Designing a minibinder against a Eubacteriales transcriptional regulator

The binder covers a largely helical surface of the target, a predicted transcriptional regulator from Eubacteriales, where nonpolar side chains lie among lysines and glutamates. The starting design has 78 residues and three helices. All structures and outcomes here are computed, so real binding may differ.

Target sequence: MEELLLSESEYKLMNIIWDNAPIESGKLVKLCEANLTWKKSTTYTMLKRLCTKNIVTNKDSVVEYVIPREKVQKVESKHLIDRSFGGSLPAFVSAFLGGSKITEGEADELIELIEKYKNNNER

Starting binder: SELERDWRRIRRALLKLLVAVESGVDFLKEEYIEMVREILRILDHMEEKLEQFSEERQRKIIEAKVFFEGMLSFLENN

The two are predicted to dock like this:
Amino acid sequence: MEELLLSESEYKLMNIIWDNAPIESGKLVKLCEANLTWKKSTTYTMLKRLCTKNIVTNKDSVVEYVIPREKVQKVESKHLIDRSFGGSLPAFVSAFLGGSKITEGEADELIELIEKYKNNNER
Amino acid sequence: SELERDWRRIRRALLKLLVAVESGVDFLKEEYIEMVREILRILDHMEEKLEQFSEERQRKIIEAKVFFEGMLSFLENN
């Protein structure tokens, strides 16, 4: 999951790839030059880095993404929550509930709700 | 009773958010925001009849509003 926390430069490249893939690598270089003012060497270096991370493929000079935009966004969102509230939310909820135990019925309902969210987020 | 129904509802909403944060399931930021907004809507409803709750529960409702208003503001600005 840490591989999917993209740097600013990686995100800029991925936005072009998500919007244009499948795309020939020479065309991708031209788009990056036009939109990001990147030299050709910069684009290929960044593209290789993303390939090494298994985020994109470059086969026969055709670039395609493996990891969709939504997945990267979800990883980013989880990281934001964990960094900012990972310790304070559990502590607050525990204090609010007074240490009362989760019933098996409540646990079952929460599991069903999480499964519903997973299904609604899969496309 | 209506007050106990309200209490069960806020409890469920809090646990839902906690499980979402602690689970291995990834959510979009907007999904976390909606869970927090649901919590705040329930707290606003309970606050309309705040005096009917015990003093302990009144304090918890107000503290929860402060906490989740802060969380919502953070999420909306980041």
């Amino acid at each position: 999951m840490e591989e999917l926390l993209l740097s600013e430069s990686e995100y800029k490249l991925m936005n072009i790839i998500w919007d244009n893939a499948p795309i020939e690598s020479g065309k991708l270089v031209k788009l990056c030059e036009a939109n990001l003012t990147w030299k050709k060497s910069t684009t290929y270096t960044m593209l290789k880095r993303l390939c090494t991370k298994n985020i994109v493929t470059n086969k026969d000079s055709v670039v395609e993404y493996v990891i969709p935009r939504e997945k990267v966004q979800k990883v980013e969102s989880k990281h934001l929550i964990d960094r900012s509230f990972g310790g304070s939310l559990p502590a607050f909820v525990s204090a609010f509930l007074g240490g009362s135990k989760i019933t098996e019925g409540e646990a079952d309902e929460l599991i069903e709700l999480i499964e519903k969210y997973k299904n609604n987020n899969e496309r | 009773s209506e007050l106990e129904r309200d209490w069960r509802r806020i409890r469920r909403a809090l646990l839902k958010l906690l499980v979402a944060v602690e689970s291995g399931v990834d959510f979009l930021k907007e999904e976390y925001i909606e869970m927090v907004r649901e919590i705040l809507r329930i707290l606003d409803h309970m606050e309309e009849k705040l005096e009917q709750f015990s003093e302990e529960r009144q304090r918890k409702i107000i503290e929860a509003k402060v906490f989740f208003e802060g969380m919502l503001s953070f999420l909306e600005n980041n």

Every change is in the binder, and target residues are labelled as such. Each trial is compared with the reference, the best design so far, which begins as the starting binder.

Trial 1. With I10A and M71Q, the modelled interaction stays about the same. On helix 1, alanine gives up most of the isoleucine's contact with target F96. On helix 3, glutamine still lies against target F85 and adds a hydrogen bond to target S84. The effects may cancel, or both may be small. Neither change is kept.

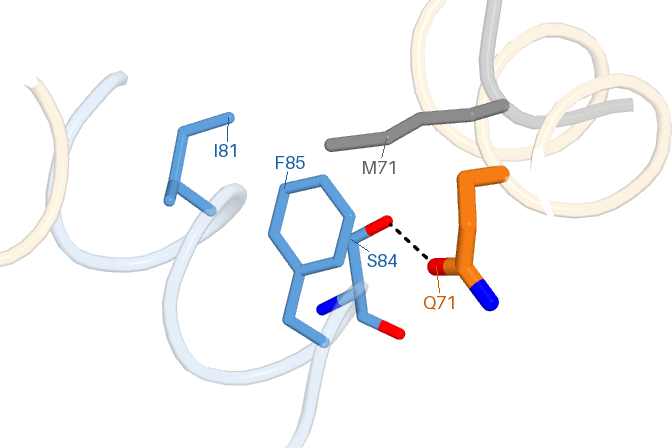
M71Q near target I81, S84 and F85, with the old side chain gray, the new one orange and target residues blue. These views use one predicted model apiece and draw its polar contacts as dashes; the text counts only contacts that most of the models share.

Trial 2. L28S and E63A weaken the modelled interaction. Loop residue L28 rests against target K74, while E63 on helix 3 only grazes target F92. Losing the leucine's nonpolar contact is a plausible cause, but the variant has no reliable placement on the target and neither change is tested alone. Both are dropped.

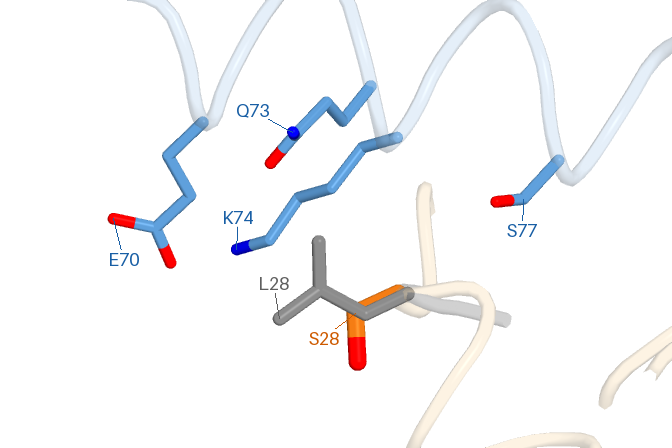
L28S with target E70, Q73, K74 and S77.

Trial 3. V21F plus E63K leaves the modelled interaction essentially level. On helix 1, phenylalanine retains the valine's contacts with target I81 and L89 and reaches target D82, F85, G86 and P90, but the backbone hydrogen bond to target K78 disappears. K63 settles against target F92. Broader contact brings no net gain, and the reference stands.

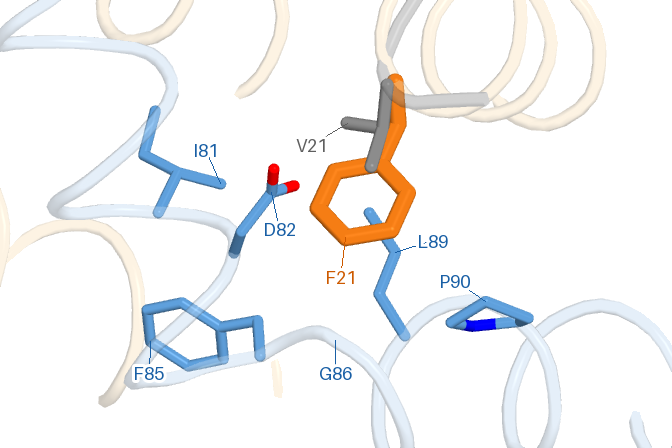
V21F among target I81, F85, L89 and P90.

Trial 4. After I10Y and F67V, the modelled interaction is much weaker. In the reference, I10 touches target F96 and F67 covers target S88, L89 and F92. The variant cannot be placed confidently. Tyrosine may crowd its site, valine may leave a gap, or both, and the pair is discarded.

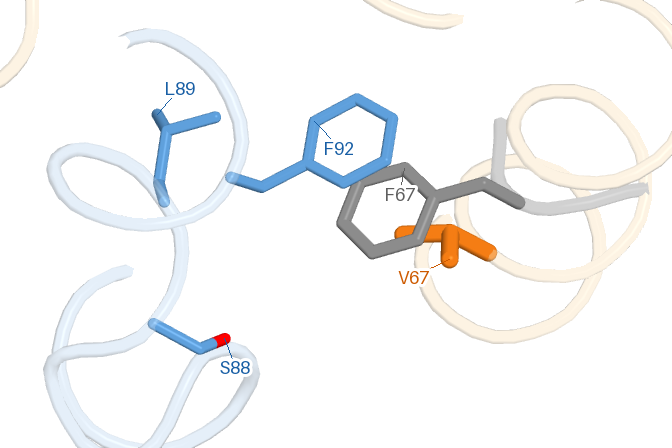
F67V beside target S88, L89 and F92.

Trial 5. F74Y makes little difference to the modelled interaction. This helix 3 ring still sits on target L80, S84 and F85, and the added hydroxyl allows hydrogen bonds to target S84 and the target L80 backbone. These may only repay the cost of taking the hydroxyl out of water. F74 stays.

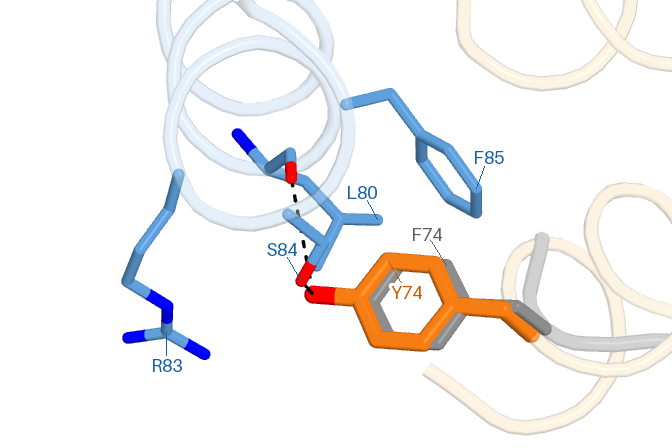
F74Y with target L80, R83, S84 and F85.

Trial 6. The modelled interaction gets weaker with F67N alone. Asparagine touches target F85 instead of target S88, L89 and F92, and neighbouring binder F68 loses target L89. Binder E22 also ends up near the like-charged target D82. A small polar group seems a poor substitute for a ring on this greasy patch, so F67 remains.

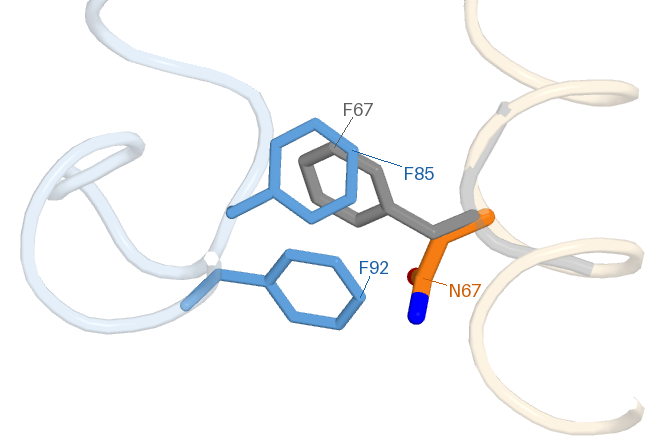
F67N near target F85 and F92, with the old binder laid onto the new pose.

Trial 7. L43A strengthens the modelled interaction. Neither side chain at this helix 2 position makes steady contact with the target. Elsewhere, binder A20, V25 and E63 pick up target Y117, N121 and F92, respectively, while other contacts fade. The helices may settle differently, though the contacts don't explain the gain. This becomes the reference.

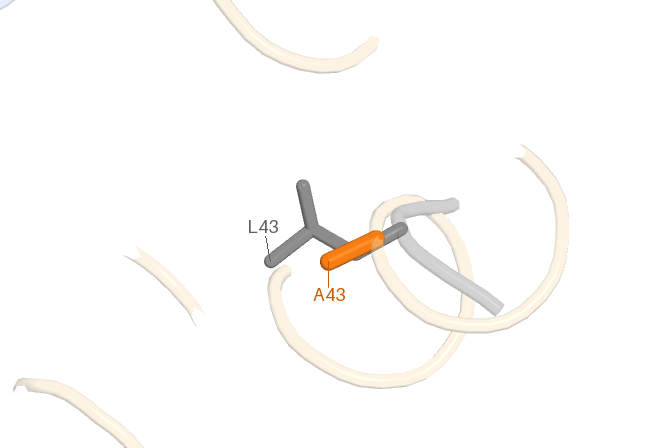
L43A, with no target residue close enough to draw.

Trial 8. Together, L18Y and L28Y make the modelled interaction weaker. Y18 on helix 1 meets target P90 and V93 just as leucine does, and Y28 extends from target K74 to target E70 and Q73. A bulky, partly polar ring may suit the nonpolar site at 18 poorly, but either change could be responsible. Both leucines stay.

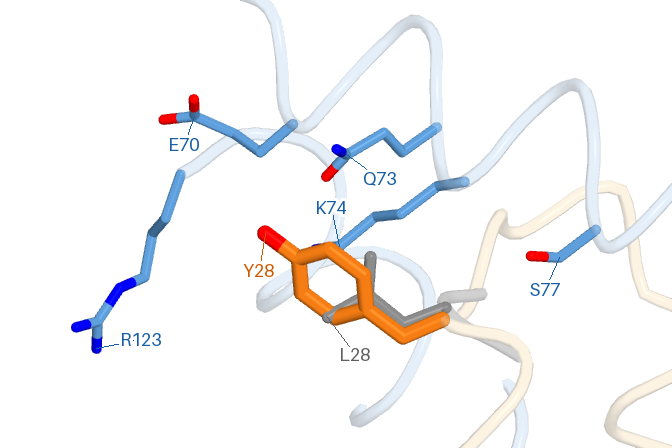
L28Y alongside target E70, Q73 and K74.

Trial 9. L75M gives a weaker modelled interaction. Methionine on helix 3 keeps the leucine's contact with target I81 and adds target F85, but binder V25, Y32 and E63 each lose a contact. The more flexible chain may support the surrounding packing less well, and it is not kept.

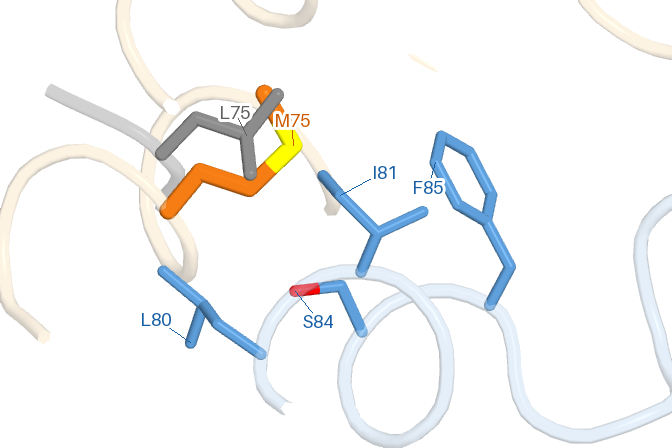
L75M near target L80, I81 and F85.

Trial 10. N78R also weakens the modelled interaction. At the binder's C terminus, arginine still touches target L80 and forms a salt bridge with target E76. Meanwhile, binder A20, V25 and E63 lose the contacts gained with L43A. An exposed ion pair is often worth little, perhaps too little to offset that shift. N78 is retained.

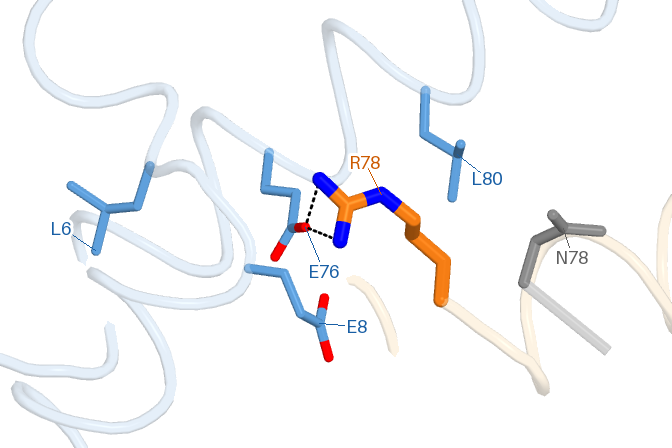
N78R with target L6, E8, E76 and L80.

Trial 11. With K29E, the modelled interaction gets weaker. The hydrogen bond to target S77 at the start of helix 2 survives, as it uses the binder's backbone. Binder F74 loses target F85, among other shifts. The charge reversal may act indirectly, but the local contacts offer no explanation. K29 stays.

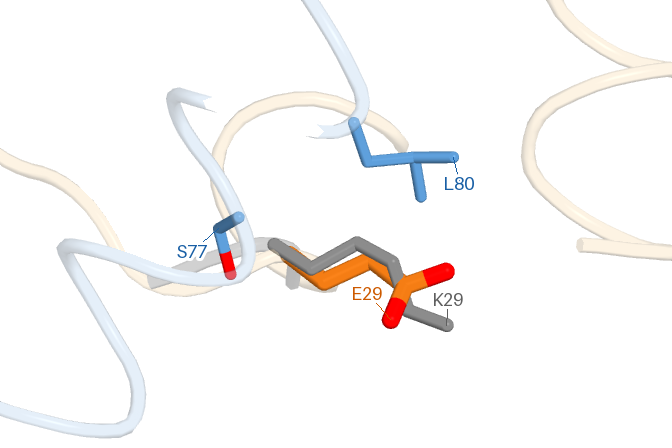
K29E next to target S77 and L80.

Trial 12. F68R weakens the modelled interaction sharply. The helix 3 phenylalanine lies against target L89 and F92, and with arginine no dependable bound arrangement emerges. Trading a ring for a charge in such nonpolar surroundings is the likely problem, and the change is discarded.

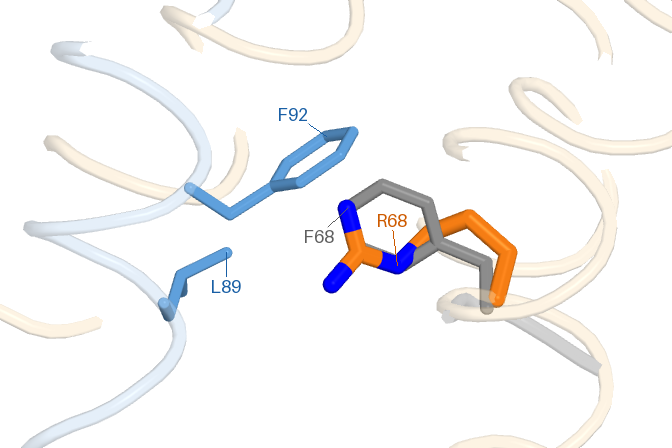
F68R facing target L89 and F92.

Trial 13. The modelled interaction holds roughly steady with V25L. This loop position keeps target Y117 and K118 and exchanges target N121 for I114, while binder A20 loses target Y117. The larger side chain seems merely to redistribute contacts, so V25 remains.

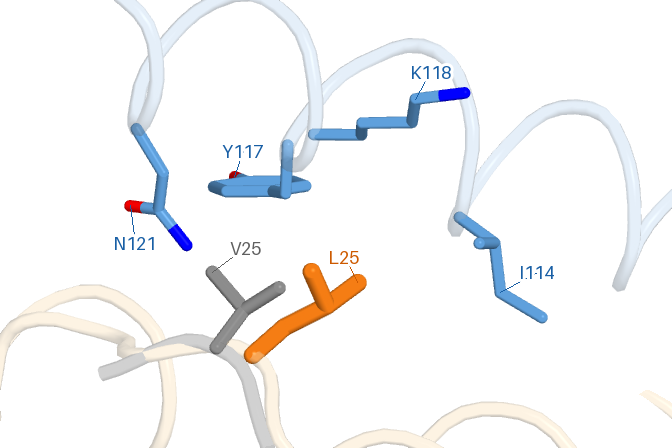
V25L with target I114, Y117, K118 and N121.

Trial 14. D26E makes the modelled interaction stronger. Glutamate preserves this loop residue's salt bridge with target K71 and contact with target K74. It also reaches target V75 and K78, and its backbone hydrogen bonds to target N121. The extra methylene probably lets the acid lie along the lysine-rich helix while keeping its ion pair. The change enters the reference.

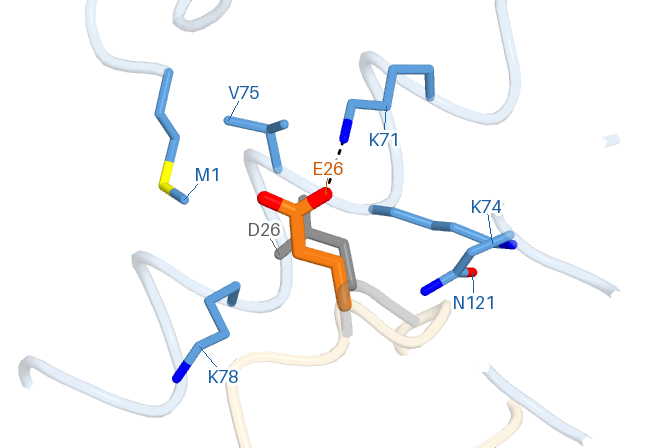
D26E among target K71, K74, V75, K78 and N121.

Trial 15. E31K leaves the modelled interaction about where it was. Neither residue at this helix 2 position touches the target consistently, which may be why reversing the charge matters so little. It is not carried forward.

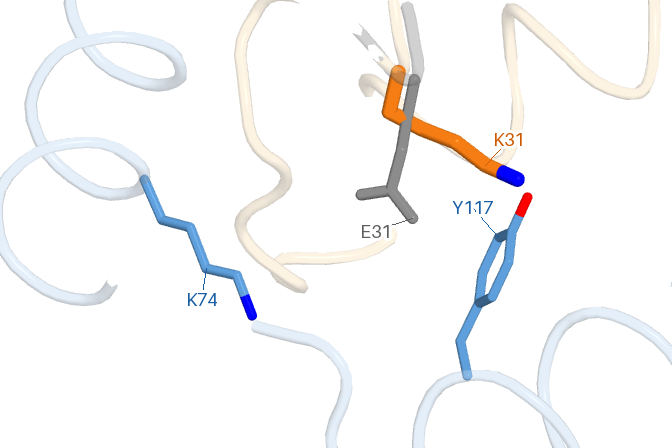
E31K with target K74 and Y117.

Trial 16. With V19A and A20L, the modelled interaction grows stronger. On helix 1, position 19 keeps target L110 but gives up target I114. Position 20 goes from no steady contact to lying against target L113, I114 and Y117. Moving nonpolar bulk one residue along seems to fit this helix better, although the changes are not tested separately. Both join the reference.

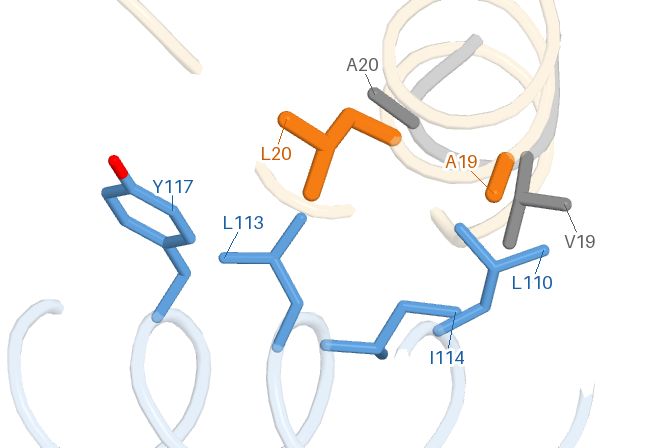
V19A and A20L against target L110, L113, I114 and Y117.

Trial 17. K60R has no clear effect on the modelled interaction. Arginine on helix 3 still touches target F96 but lacks the lysine's hydrogen bond to that residue's backbone. The bond therefore appears to contribute little. K60 stays.

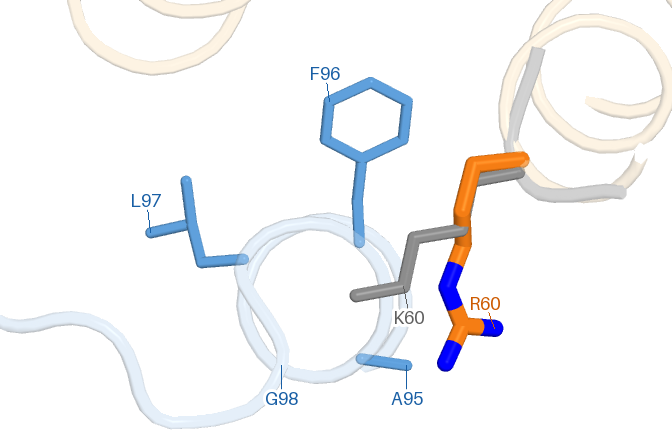
K60R near target A95, F96, L97 and G98.

Trial 18. L14I and L17F strengthen the modelled interaction. On helix 1, L14 touches only target F96 in the reference, whereas isoleucine also meets target F92 and V93. F17 lies on target L89, as leucine does. Although a few contacts elsewhere lapse, the branched chain and the ring may fill this nonpolar region more snugly. Their separate shares are unknown, and both are kept.

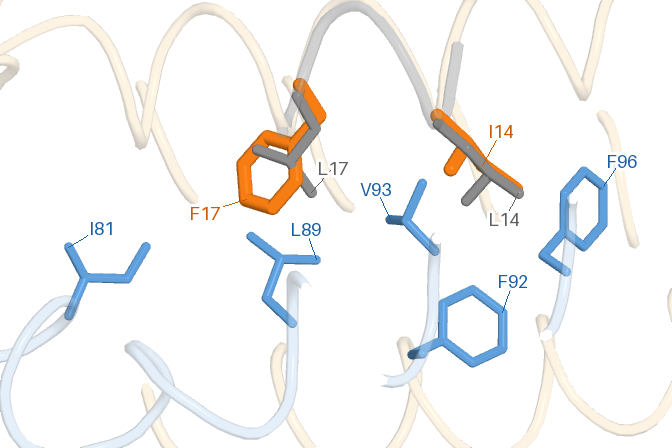
L14I and L17F with target I81, L89, F92, V93 and F96.

The best design overall carries L14I, L17F, V19A, A20L, D26E and L43A. Its modelled interaction is much stronger than the starting binder's, and its interface is predicted with confidence.

Final binder: SELERDWRRIRRAILKFLALVESGVEFLKEEYIEMVREILRIADHMEEKLEQFSEERQRKIIEAKVFFEGMLSFLENN

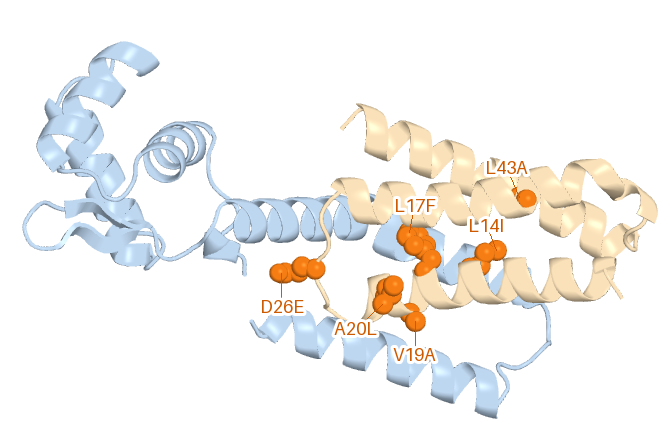
The final complex, with the target pale blue, the binder pale orange and the side chains that differ from the start as orange spheres.

The predictions favor nonpolar cover over target L89, F92, V93 and F96, supplied by binder I14, F17, L18, F67 and F68, with W7 alongside. The rings at 67 and 68 have the clearest support, since a polar or charged replacement weakens the modelled interaction. Against target L110, L113 and Y117, they favor a small residue at binder 19 paired with leucine at 20.

Around the edges, the predictions prefer glutamate at binder 26, facing the target's lysines, and alanine at 43, away from the interface. Binder R11 and R12 form salt bridges with target E106 and E109 in the final model, as does binder K16 with the latter, but none of the three is varied.

The substitutions to avoid, going by the predictions, are asparagine at binder 67, arginine at 68 or 78, glutamate at 29 and methionine at 75. The leucines at 18 and 28 are also best left alone, though that evidence comes from paired changes. Extra hydrogen bonds or wider contact alone do not reliably make the modelled interaction stronger.